# Substitutions in a minibinder against a mycobacterial HTH merR-type protein

The target was an HTH merR-type domain-containing protein from Mycobacterium.

Target sequence: MYGISVAAELAGTGAQSLRLYERHGLVTPARSDGGTRRYSADDLARLRRITELVAAGVNLAGVARILNLEDDNAALRADIMRLQAGKRSRGSGSKARRGKTARDKHSST

Starting binder sequence: MKEKIKKLLELSKKYLDSEEVIEEVMKTAKEIASLPEPKSVSVTGFKGGKKVVVDIVLDNNGKVWFYFYDADDPDNEEYVDIPKEEVLQ

All structures and outcomes described here came from computational prediction, and none was measured in an experiment.

## Y67->L

The modeled complex suggested that Y67->L, compared with the starting design, greatly loosened binding. Y67, on the binder's third strand, had rested against the target's R19 and hydrogen-bonded to its R23, both on a helix. With leucine there, no reliable placement of the binder emerged. Tyrosine offers arginines a flat ring to lie against and a hydroxyl to bond with, and a short, branched aliphatic side chain probably could not stand in for that combination.

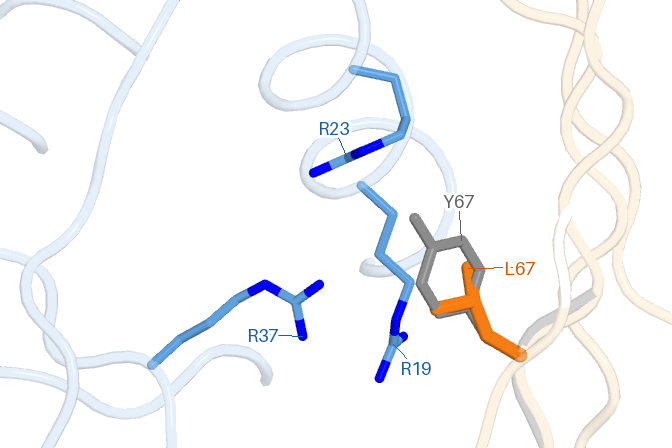
Y67->L overlaid on the earlier design's pose, with the old side chain in gray, the new one in orange and target residues R19, R23 and R37 in blue. The close-ups each come from a single predicted structure, whose polar contacts are dashed; some don't hold up in repeat predictions, and the text doesn't count them.

## E77->R

The E77->R variant was predicted to lose much of its affinity for the target. E77 sat in a binder loop and formed salt bridges with the target's R19 and R37. The substitution reversed the charge facing these arginines, and the complex could no longer be modeled with confidence. The likely cause was that attraction had given way to repulsion.

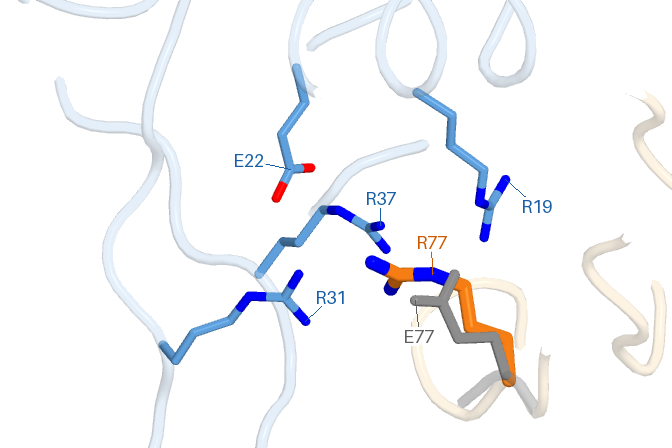
E77->R superimposed on the earlier design's pose, with target residues R19, E22, R31 and R37.

## P74->F

With P74->F, predicted binding weakened sharply. P74, in the same binder loop, had nestled against the target's I4 and S5 while its backbone hydrogen-bonded to R19. The phenylalanine variant had no trustworthy docked structure. Proline is compact and restricts the backbone, so a large aromatic replacement may have both crowded the site and relaxed the loop shape that presented that hydrogen bond.

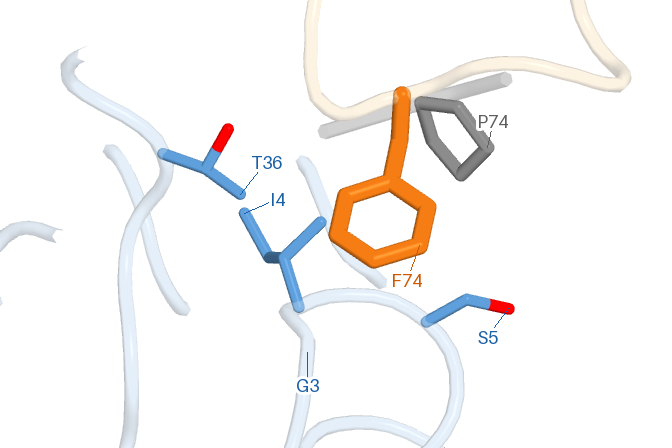
P74->F laid onto the earlier design's pose, beside target residues G3, I4, S5 and T36.

## S40->W

S40->W likely made the binder far looser than the starting design. S40, on the binder's first strand, lay against the target's Q16 and L20 and hydrogen-bonded to the backbone of Q16. With tryptophan, the binder found no convincing position on the target. A serine that reaches the backbone of a helix is a close fit, and I suspect there was too little room for a bigger side chain.

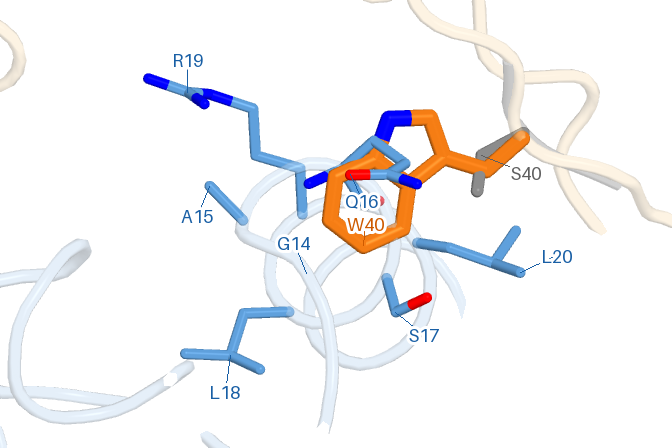
S40->W overlaid on the earlier design's pose, with the target stretch from G14 to L20.

## V41->G

Here V41->G raised predicted binding. V41, also on the first strand, had made no consistent contact with the target, and the glycine only grazed Q16. The gains appeared elsewhere: the binder's P38 now reached the target's L60, and its D55 and V57 settled against R19.

Glycine frees the backbone, and removing the valine may have let the sheet adjust to the target helix, although the contacts did not establish that mechanism. This variant became the working design.

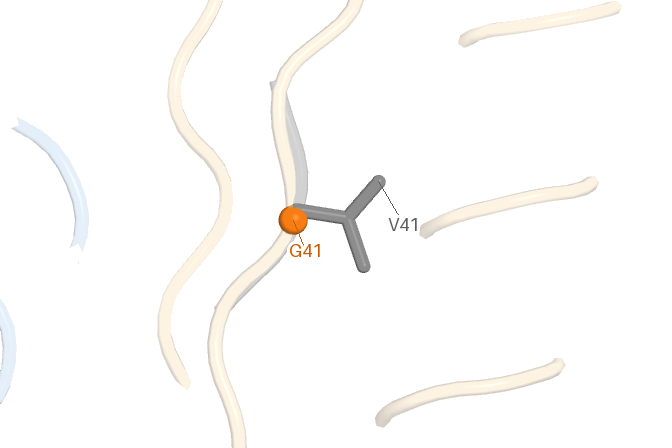
The V41->G site, with no target residue near enough to be drawn.

## Y67->F

The model suggested that Y67->F bound far more loosely than the working design. Phenylalanine lay against the target's R19 just as tyrosine had, so the contacts did not explain the loss. Chemically, only the hydroxyl had gone. Its hydrogen bond to the target's R23, seen in the starting design, was not a steady feature of the working design, so I would not blame that bond alone. Still, the ring by itself appeared insufficient.

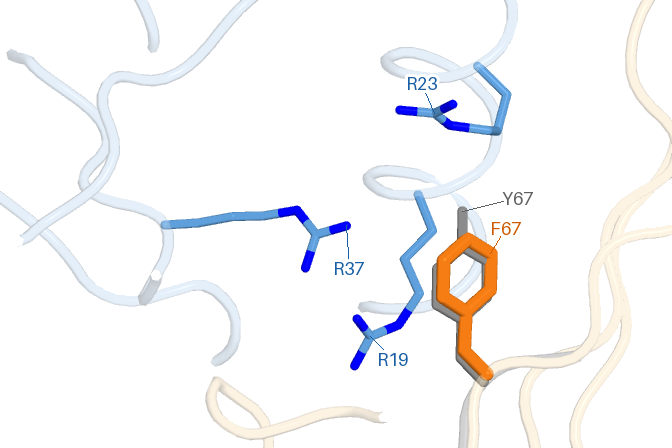
Y67->F shown with target residues R19, R23 and R37.

## Y67->E

The Y67->E variant was expected to give up a great deal of affinity. Glutamate replaced the ring that had supported the target's R19, and no dependable complex resulted. An acid might seem a natural partner for the nearby arginines, but it lacks tyrosine's broad face and reach. Taken with the leucine and phenylalanine variants, this suggested that the position needed both the ring and its hydroxyl.

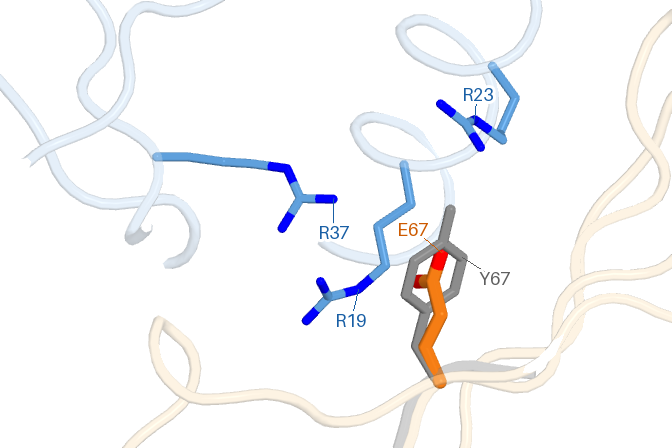
Y67->E superimposed on the earlier design's pose, near target residues R19, R23 and R37.

## S40->L

With S40->L, modeled binding weakened. In the working design the serine touched the target's Q16 and L20, whereas leucine retained only Q16. The binder's D55 and V57 also lost the snug contact with R19 that had come with V41->G. Although a leucine beside the target's L20 looks appealing, its bulk probably held the sheet away from the helix. That reading also fitted the heavier loss with tryptophan.

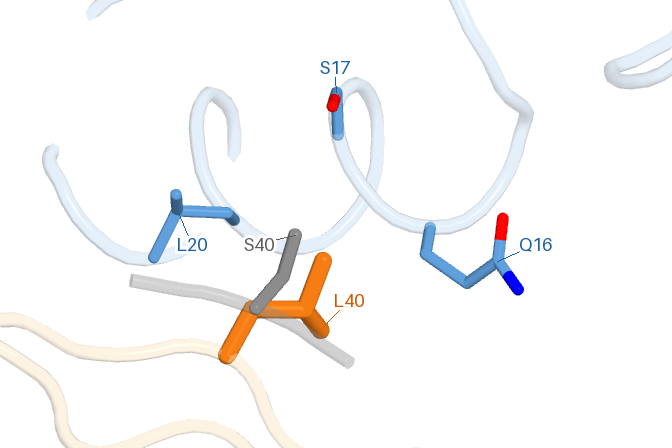
S40->L shown with target residues Q16, S17 and L20.

## P74->Y

P74->Y likely left the binder much looser than the working design. The proline had been touching the target's I4, with its backbone still bonded to R19, and the tyrosine variant could not be placed with any certainty. Adding a hydroxyl to the aromatic ring brought no rescue. Both replacements were consistent with a need for proline's small size or its rigidity, though they could not distinguish the two.

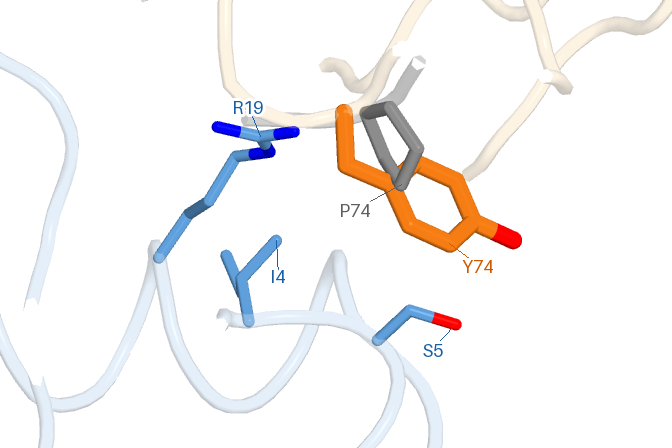
P74->Y laid onto the earlier design's pose, with target residues I4, S5 and R19.

## E77->Q

Here E77->Q lowered computed binding steeply, and the model settled on no credible arrangement of the complex. Glutamine is nearly the same size as glutamate and can still form hydrogen bonds, but it cannot make the salt bridges to the target's R19 and R37. This was more informative than the arginine variant, because merely neutralizing the side chain was enough. The negative charge itself appeared to matter.

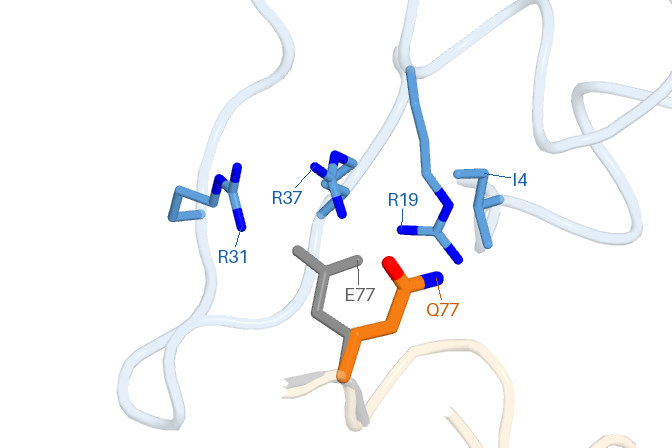
E77->Q overlaid on the earlier design's pose, among target residues I4, R19, R31 and R37.

## D75->H

The modeled complex indicated that D75->H loosened binding considerably relative to the working design. D75, in the binder loop beside P74, had contacted the target's G3, I4 and T36 and hydrogen-bonded to the backbone of I4. Histidine kept only the contact with T36. In addition, the binder's P74 came away from I4, and its D55 no longer sat snugly against R19.

A carboxylate is well suited to accepting a hydrogen bond from an exposed backbone NH at the start of a helix, where I4 lies. Losing that anchor probably unsettled the loop.

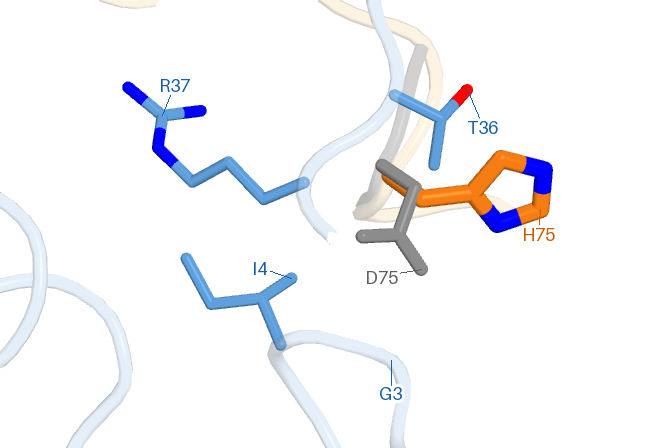
D75->H shown with target residues G3, I4, T36 and R37.

## N60->Y

The N60->Y variant was predicted to lose affinity. In the working design, N60, in a binder loop, both touched and hydrogen-bonded to the target's H24. Tyrosine stayed in contact with the histidine but made no hydrogen bond, and the binder's P38 lost touch with the target's L60. The larger ring may have nudged this edge of the interface outward while failing to replace the amide's polar interaction.

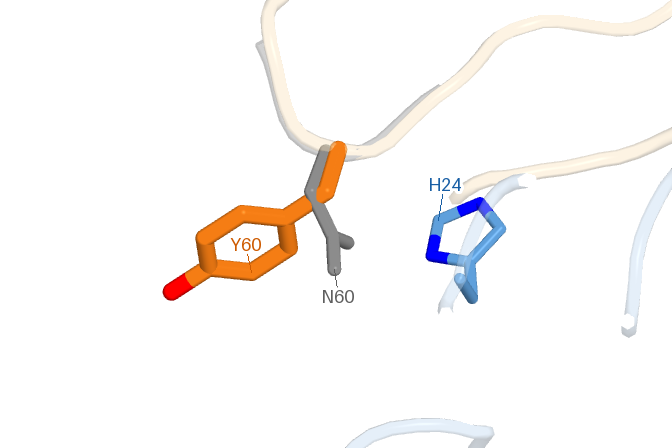
N60->Y shown with target residue H24.

## D55->N

With D55->N, predicted binding fell off badly. D55, on the binder's second strand, had lain against the target's Q16 and R19 and formed a salt bridge with R19. Asparagine held on only to Q16. The binder's Y69 gained a hydrogen bond to R19, but P38, V57 and P74 lost their contacts with the target's L60, R19 and I4, respectively.

Since the amide is almost the same shape as the acid, the missing charge was the likeliest cause. The spread of the losses suggested that holding R19 in place helped seat the whole binder.

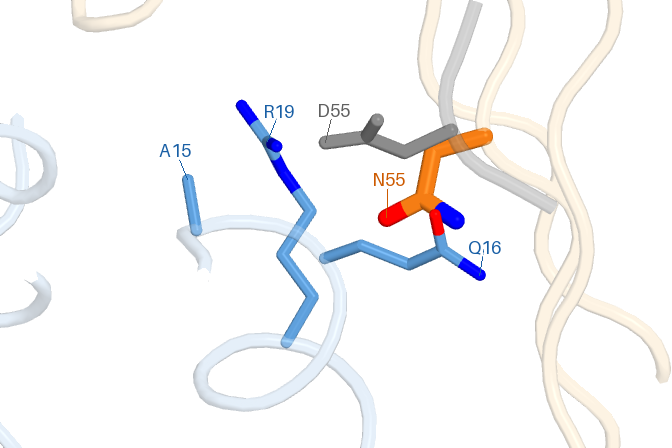
D55->N shown with target residues A15, Q16 and R19.

## Y79->E

Y79->E likely made the binder tighter than the working design. Y79, on the binder's fourth strand, had no lasting contact with the target, whereas the glutamate formed a salt bridge with the target's R23. The binder's S42 also came into contact with Q16.

The benefit probably came from giving R23 a charged partner without sacrificing an existing interaction. The same amino acid had fared poorly at position 67, where it displaced a tyrosine already engaged with the target. This variant, carrying V41->G + Y79->E, became the working design.

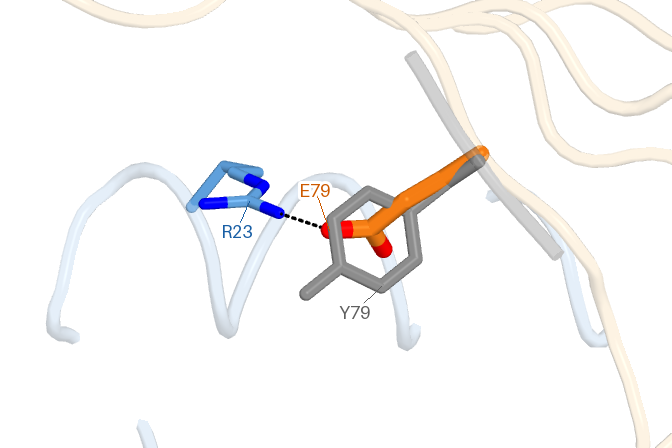
Y79->E shown with target residue R23.

## E77->D

Here E77->D kept predicted binding about steady. Aspartate, though shorter by a methylene, preserved the salt bridges to the target's R19 and R37, perhaps because the loop and the long arginine side chains could make up the distance. Set beside the arginine and glutamine variants, this implied that charge mattered more than length. With no clear gain, the working design retained E77.

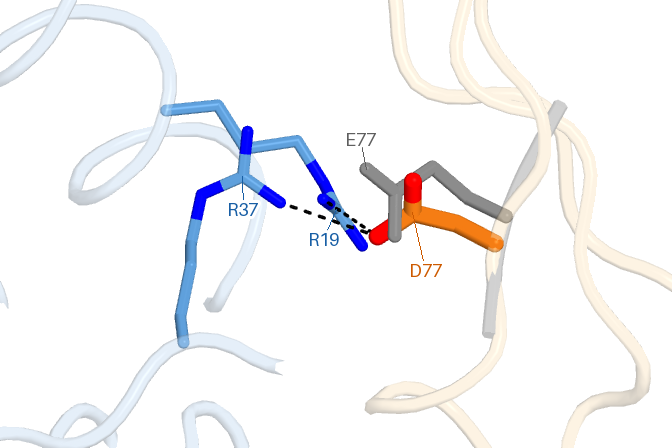
E77->D shown with target residues R19 and R37.

## D75->T

The model suggested that D75->T bound much more loosely than the working design. Aspartate had touched the target's G3 and T36 and bonded to the backbone of I4, but threonine reached only T36. The binder's neighboring P74 lost both its contact with I4 and its backbone hydrogen bond to R19. As with histidine, a polar side chain was not enough, which supported the idea that the carboxylate secured this loop against the target.

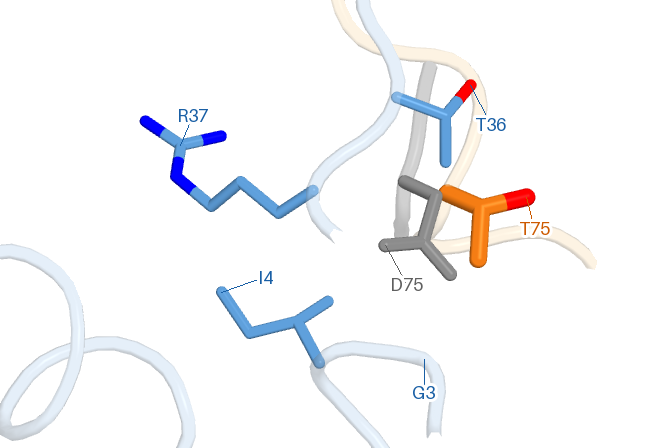
D75->T shown with target residues G3, I4, T36 and R37.

## The final design: V41->G + Y79->E

The best design overall carried V41->G + Y79->E. It was predicted to bind far better than the starting design, and its interface was modeled with confidence.

Final binder sequence: MKEKIKKLLELSKKYLDSEEVIEEVMKTAKEIASLPEPKSGSVTGFKGGKKVVVDIVLDNNGKVWFYFYDADDPDNEEEVDIPKEEVLQ

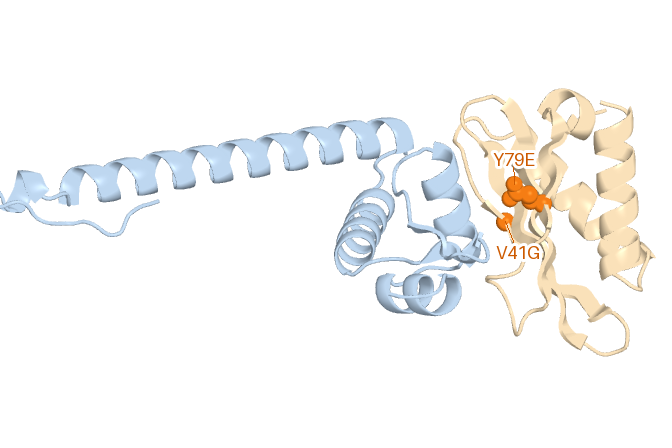
The whole final complex, with the target in pale blue, the binder in pale orange and the side chains that differ from the start as orange spheres.

## What this target wants from a binder

The predictions favored acidic side chains arranged around the target's arginines: binder D55 against R19, glutamate or aspartate at 77 between R19 and R37, and E79 against R23. They also favored tyrosine at 67, which in the final model lay against R19 and hydrogen-bonded to R23. The binder's V57 and Y69 added contact with R19, and W65 with R23, though these were never varied.

Near the target's I4, the models preferred proline at binder position 74 and aspartate at 75, each involved in a hydrogen bond with a backbone group. On the first strand they preferred small residues, with serine at 40 facing the target's Q16 and L20, and glycine at 41. Asparagine did better than tyrosine at binder position 60, although it made no steady contact in the final model.

The changes to avoid, by these predictions, were removing the negative charge at 55, 75 or 77, adding bulk at 40 or 74, and replacing Y67, even with phenylalanine. Both predicted gains came at positions that had made no steady contact with the target, leaving the established anchors in place.